# Designing a minibinder for an Echinicola phosphohistidine phosphatase

This site on the Echinicola phosphohistidine phosphatase poses a problem of mixed chemistry. A strand offers backbone hydrogen bonds beside a helix, and both place nonpolar side chains among charged ones. A binder has to cover the greasy surface without stranding polar groups away from water.

Target sequence: MTKVLTLLRHGEAEYGHGQEKDFSRKLTSAGKLKLERLTNVLAERNLNYDVVISSTAVRTYKTTEIVLKAIQTDECTFLDSLYLADVQTILDYCGSLPNKYNKVMVVGHNPGISAFLSFITGEYLISLQPGMMAMVDFEVDAWEIAITRGMGNLVEILQ

Starting binder, 65 residues: MEKISFSIEPLSPESPSLLEVVVRYRRTDDPDGDGEGSEIRYTDVIDLNDPNAREELEDFLDRYL

The predicted pose of the binder on its target:
Amino acid sequence: MTKVLTLLRHGEAEYGHGQEKDFSRKLTSAGKLKLERLTNVLAERNLNYDVVISSTAVRTYKTTEIVLKAIQTDECTFLDSLYLADVQTILDYCGSLPNKYNKVMVVGHNPGISAFLSFITGEYLISLQPGMMAMVDFEVDAWEIAITRGMGNLVEILQ
Amino acid sequence: MEKISFSIEPLSPESPSLLEVVVRYRRTDDPDGDGEGSEIRYTDVIDLNDPNAREELEDFLDRYL
Repeated sequence: MTKVLTLLRHGEAEYGHGQEKDFSRKLTSAGKLKLERLTNVLAERNLNYDVVISSTAVRTYKTTEIVLKAIQTDECTFLDSLYLADVQTILDYCGSLPNKYNKVMVVGHNPGISAFLSFITGEYLISLQPGMMAMVDFEVDAWEIAITRGMGNLVEILQ
Repeated sequence: MEKISFSIEPLSPESPSLLEVVVRYRRTDDPDGDGEGSEIRYTDVIDLNDPNAREELEDFLDRYL
């Protein structure tokens, strides 16, 4: 039984300023265009997911919205707790995922999402750039086991 | 890591201006195996209609090839 985890860092976003401005930072035009190119690859591959899980920030919400046009998913969930989440928060959440989910996408923020990728794969020289996607697979049937140090096999970096 | 291959191809017949550029590597972190290391792919999609397409392709190739 195989688990598949896709990690996506939101697309390039405009500068925020003060107060609630970070949460509300929008994707740049270039960021949207790059994500749309990414979606052509996703559509060509006919990708499907059991669930897509995203931070609630404007930039992650919009990134998820664009990607959803090109993939199929049974569920999509937006979580405030993933907004600028640190690595431990992402580990705890993903390690507690229901085992009925086999193919999961998570849309989030650096540095937490890149640190999470490094922890689960042992690949410490990789930092996800805006709009960059990492595909990881696991040869286990439980997320609690999959989401431990070095258990994931990094299959692809797509940008 | 050991580089296995490099390719540039149209993403699909319906999208001839979108190029899928792929560099594939084999990991050497399986010391018992004689070539059983897993593969990792680095993939970029280059839009030939984008005025920055050449620079983007060159940056990708400099990084991974």

All structures and outcomes here are computed predictions, with no assay behind them. At the start, the binder's third strand pairs with target V155, I157 and Q159, while binder L11, L18 and E20 meet the target helix. Each trial mutates the reference, meaning the best design so far. Residues belong to the binder unless marked as the target's.

1. Logged D to I at position 44 and E to F at position 56. Predicted affinity: much worse. In the reference, D44 rests against target Q159 and E56 forms a salt bridge with target R37. The variant has no reliable pose, so the cost of losing these acids can only be inferred. The starting design stays.

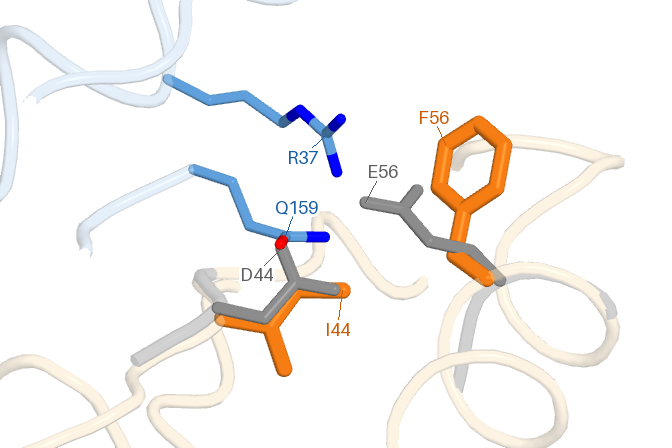
E to F at position 56 and D to I at position 44, overlaid on the reference pose, with old side chains gray, new ones orange, and target R37 and Q159 blue. Throughout, dashed lines are the polar contacts of just the one model drawn; the text counts only contacts that most of the models share.

2. Changing S to H at position 15, E to L at position 20, I to V at position 40 and V to A at position 45 seems to help predicted binding. H15 gains contact with target N40, L20 trades a salt bridge with target R45 for packing against target V41, and V40 still meets target L154. A45 leaves target V41 but adds a backbone hydrogen bond to target Q159. Nonpolar cover and longer strand pairing may both contribute. All four mutations carry forward.

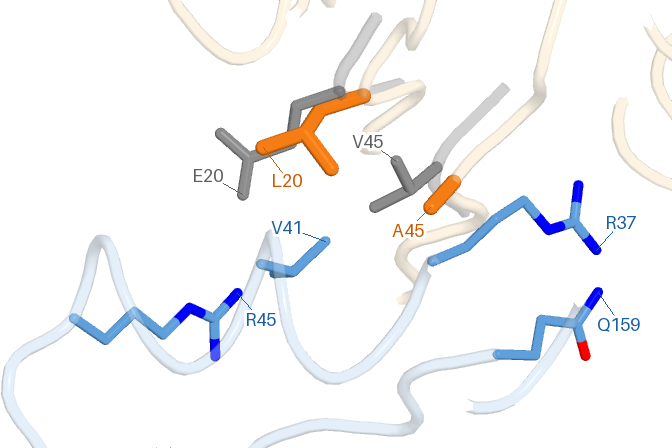
V to A at position 45 and E to L at position 20, with target R37, V41, R45 and Q159.

3. As modelled, H to F at position 15, L to F at position 18 and D to P at position 47 are a large loss for binding. F15 gives up target N40 and only grazes target E44. F18 lies against target R37 and N40, and P47 against target R37, but D44 loses its hydrogen bond to target Q159. The added packing apparently does not compensate.

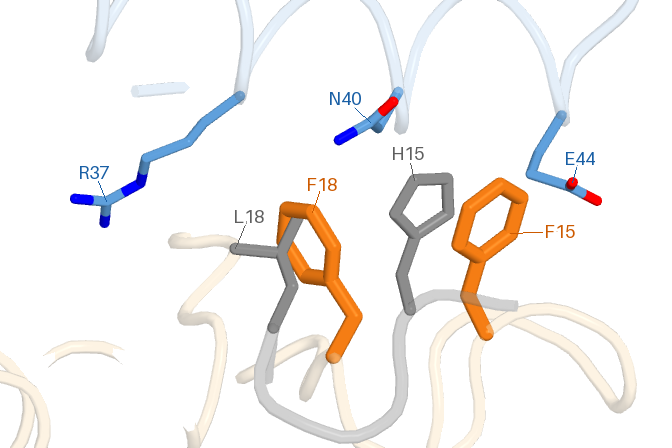
L to F at position 18 and H to F at position 15, with target R37, N40 and E44.

4. With L to Q at position 18, R to H at position 27, E to I at position 39 and T to L at position 43, predicted binding is far weaker than for the reference. No dependable pose emerges. Histidine probably cannot reproduce the bonds from R27 to target E123, N153 and L154, and leucine lacks the hydroxyl that T43 offers target E156.

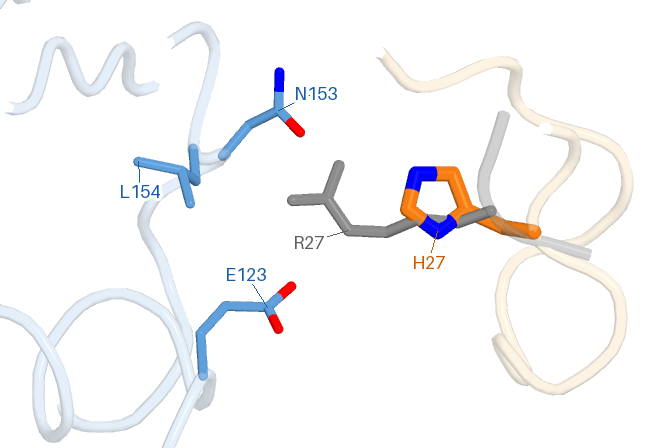
R to H at position 27, overlaid on the reference pose, with target E123, N153 and L154.

5. With L to A at position 18, L to F at position 20 and D to N at position 44, computed binding falls sharply. The original residues touch target R37, V41 and Q159, respectively. The variant cannot be placed with confidence, but shrinking one leucine and enlarging the other plausibly spoils the fit against the helix.

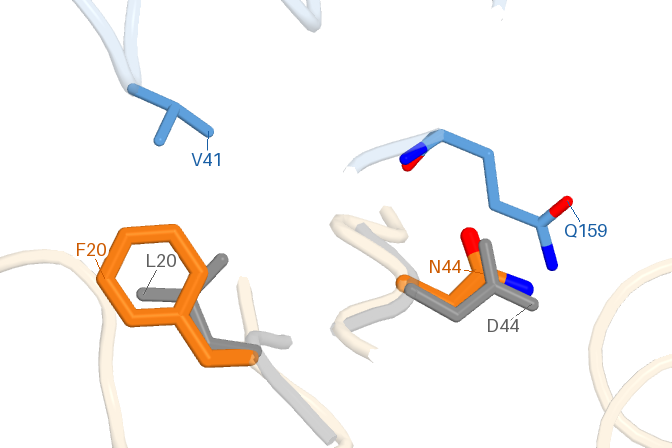
D to N at position 44 and L to F at position 20, with target V41 and Q159.

6. Logged F to L at position 6 and E to K at position 14. Predicted affinity: improved. Neither new residue holds a steady target contact, though L18 now also reaches target N40. E14 sits near target E44 beforehand, so relief of charge repulsion is a likely reason, although the effect of L6 cannot be separated. Both mutations join the reference.

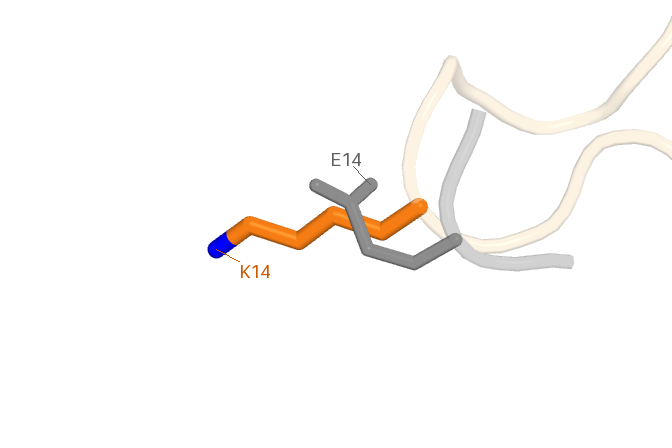
E to K at position 14, with no target residue near enough to draw.

7. Changing L to I at position 11, E to L at position 39 and V to K at position 40 seems to hurt predicted binding badly. Loop residue L11 spans target N40, V41 and E44, whereas I11 keeps only the first. L39 barely reaches the target, and a new salt bridge from K40 to target E123 does not rescue the variant.

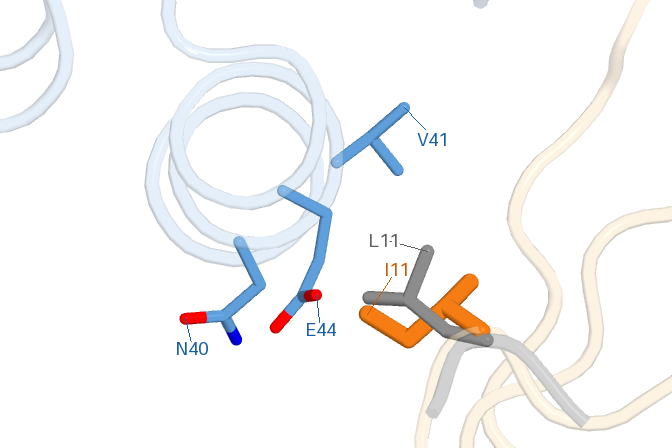
L to I at position 11, with target N40, V41 and E44.

8. As modelled, H to L at position 15, L to E at position 20, S to L at position 38 and A to V at position 45 are a heavy loss. L15 still meets target N40, but L38 replaces a hydrogen bond to target N153 with packing. E20 again pairs with target R45, while V45 takes over target V41 and loses the backbone bond to target Q159. This is consistent with positions 20 and 45 mattering in trial 2.

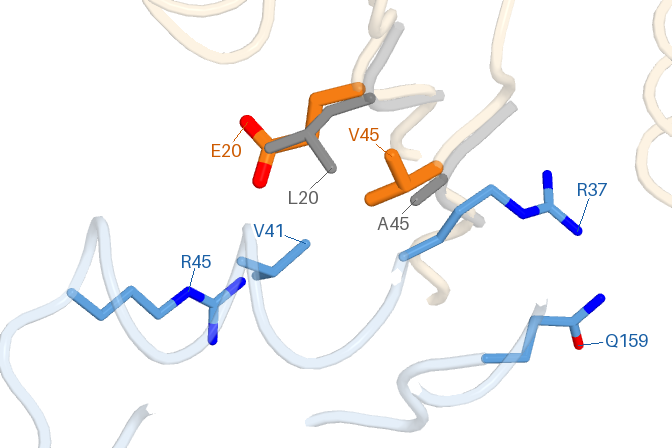
A to V at position 45 and L to E at position 20, with target R37, V41, R45 and Q159.

9. With L to S at position 11, E to L at position 39 and F to G at position 60, expected binding is much weaker than for the reference. The small, polar S11 only brushes the three target residues that leucine covers, and L39 remains peripheral. G60 loses a slight contact with target Q159 and may also loosen the binder's helix.

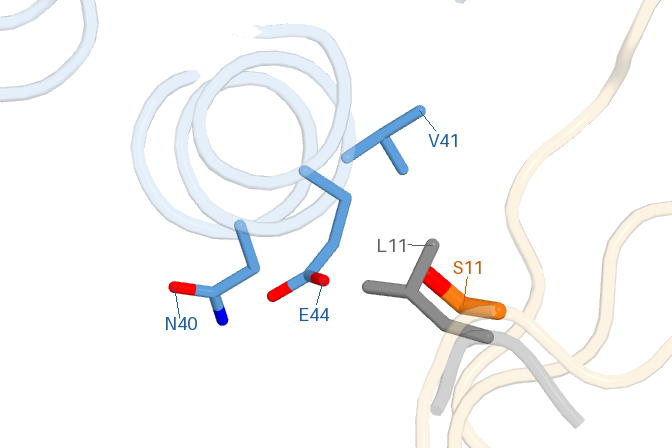
L to S at position 11, with target N40, V41 and E44.

10. With L to T at position 11 and L to Y at position 18, predicted binding drops steeply. Y18 keeps leucine's contacts and adds a hydrogen bond to target N40, while T11 retains only target V41. Reduced cover at position 11 is the likelier cause, though tyrosine's bulk may contribute.

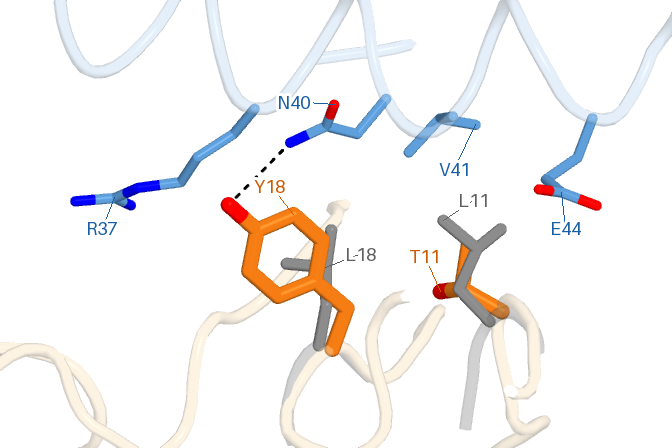
L to Y at position 18 and L to T at position 11, with target R37, N40, V41 and E44.

11. Logged L to I at position 11, V to L at position 40, A to G at position 45 and R to G at position 63. Predicted affinity: much worse. L40 and G45 preserve their contacts, but the pose shifts. I11 and H15 lose target N40, L18 loses target R37, and S38 loses target N153. The glycines may make the binder's strand and helix too flexible.

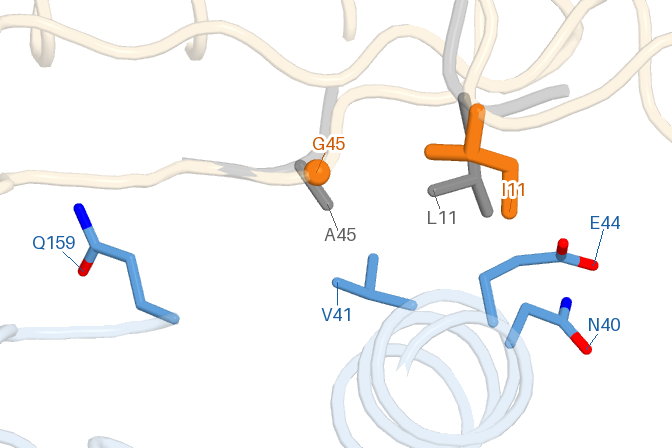
L to I at position 11 and A to G at position 45, with target N40, V41, E44 and Q159.

12. Changing L to I at position 18, R to T at position 41, Y to F at position 42 and D to P at position 44 seems to hurt computed binding severely. No trustworthy pose results. The mutations remove the charges that pair R41 with target E156 and D44 with target K34, and proline probably distorts the pairing strand.

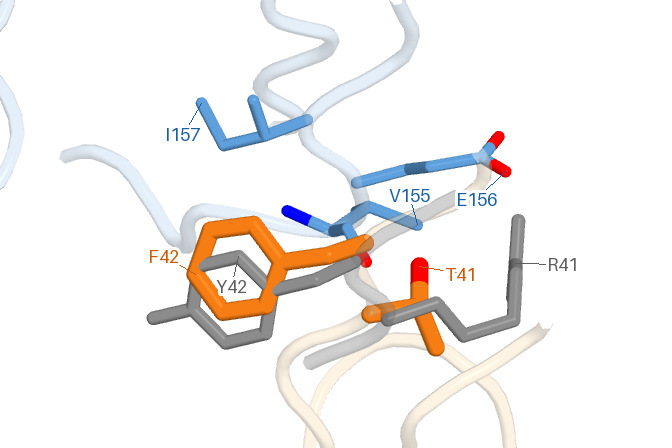
R to T at position 41 and Y to F at position 42, overlaid on the reference pose, with target V155, E156 and I157.

13. As modelled, K to F at position 3, V to I at position 23 and D to A at position 30 are a gain for binding. None of these positions steadily touches the target before or after, so the contacts do not explain the result. An effect on the binder's own fold is possible. All three mutations carry forward.

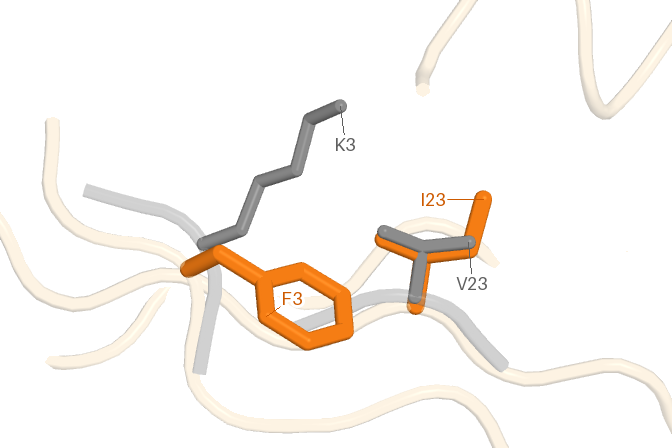
K to F at position 3 and V to I at position 23, with no target residue near enough to draw.

14. With L to G at position 18, L to Y at position 20, R to P at position 41 and D to N at position 44, predicted binding is far below that of the reference. The pose is uncertain. R41 pairs its backbone with target V155 and I157, and proline lacks the amide hydrogen needed for full pairing. Both leucines of the second strand that face the target helix are also gone.

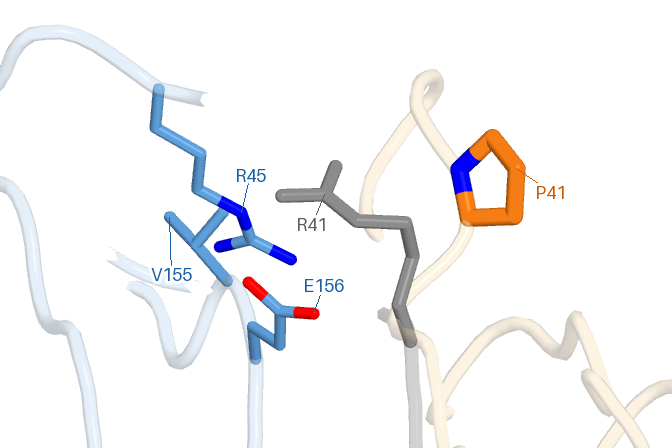
R to P at position 41, overlaid on the reference pose, with target R45, V155 and E156.

15. With L to K at position 11, S to Y at position 12, V to I at position 40 and R to I at position 41, expected binding falls sharply. The variant finds no convincing placement. Possible costs include a charge beside target V41, loss of the S12 hydrogen bond to target E44, and loss of the salt bridge to target E156.

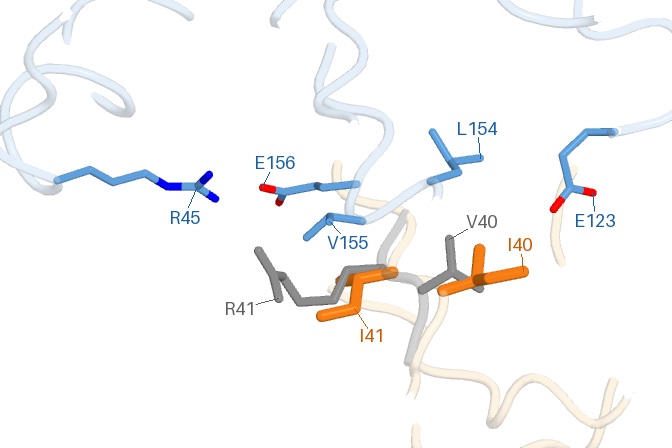
R to I at position 41 and V to I at position 40, overlaid on the reference pose, with target R45, E123, L154, V155 and E156.

16. Logged V to P at position 40, Y to M at position 42, A to V at position 45 and R to K at position 63. Predicted affinity: much worse. All four keep their partners, and V45 adds packing against target R37 and V41, this time retaining its bond to target Q159. However, R27 loses its hydrogen bonds to target N153 and L154, perhaps because proline disturbs that end of the sheet.

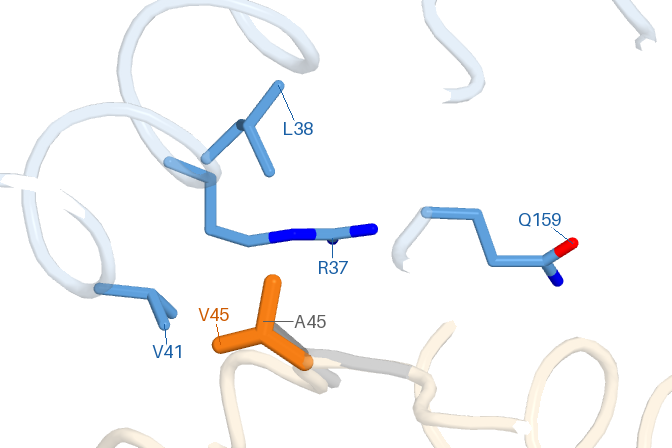
A to V at position 45, with target R37, L38, V41 and Q159.

17. Changing R to V at position 27 and A to E at position 45 seems to hurt predicted binding greatly. V27 holds none of arginine's contacts. E45 gains a salt bridge with target R37 but loses the backbone bond to target Q159, and H15, L18 and S38 each lose a contact. One new charge pair apparently cannot repay losses at both ends of the interface.

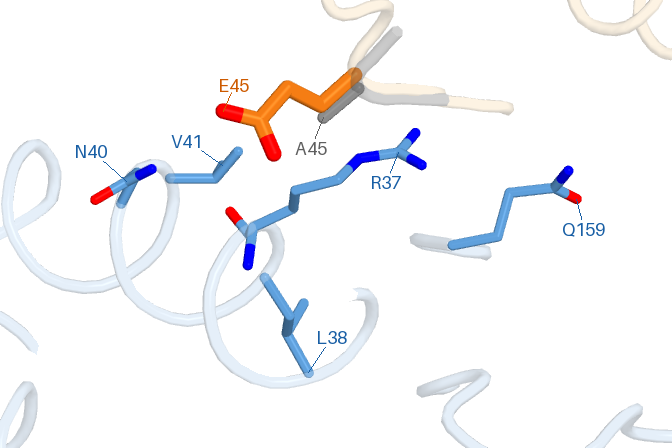
A to E at position 45, with target R37, L38, N40, V41 and Q159.

The best design comes from trial 13 and includes the mutations of trials 2 and 6. It is predicted to bind far better than the start, with a confidently modelled interface.

Final sequence: MEFISLSIEPLSPKHPSLLLVVIRYRRTDAPDGDGEGSEVRYTDAIDLNDPNAREELEDFLDRYL

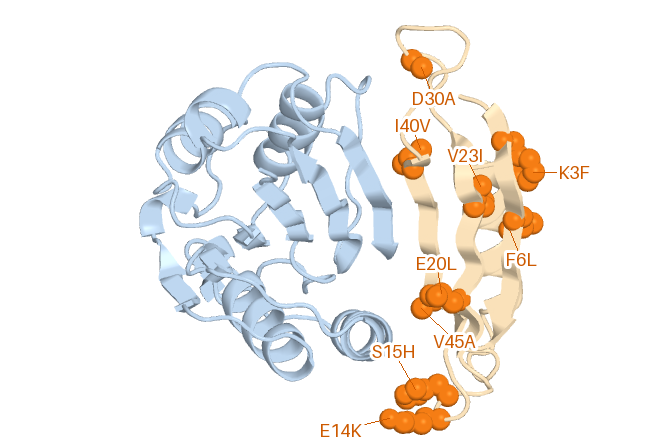
The final complex, with the target pale blue, the binder pale orange and side chains that differ from the start as orange spheres.

The predictions favor a binder strand at positions 40 to 45 that pairs with target V155, I157 and Q159. Along it, V40 and Y42 cover target L154 and I157, R41 and T43 offer a charge and a hydroxyl to target E156, D44 lies against target Q159, and position 45 is a small alanine. Leucines at positions 11, 18 and 20 cover the target helix around its R37, N40 and V41. Polar anchors flank this core: R27 for target E123 and N153, S38 for target N153, S12 for target E44, and E56 for target K34 and R37.

The predictions disfavor replacing L11, removing those anchors, putting proline in the pairing strand, or placing an acid near target E44. Every trial combines mutations, so each single-position preference remains an inference.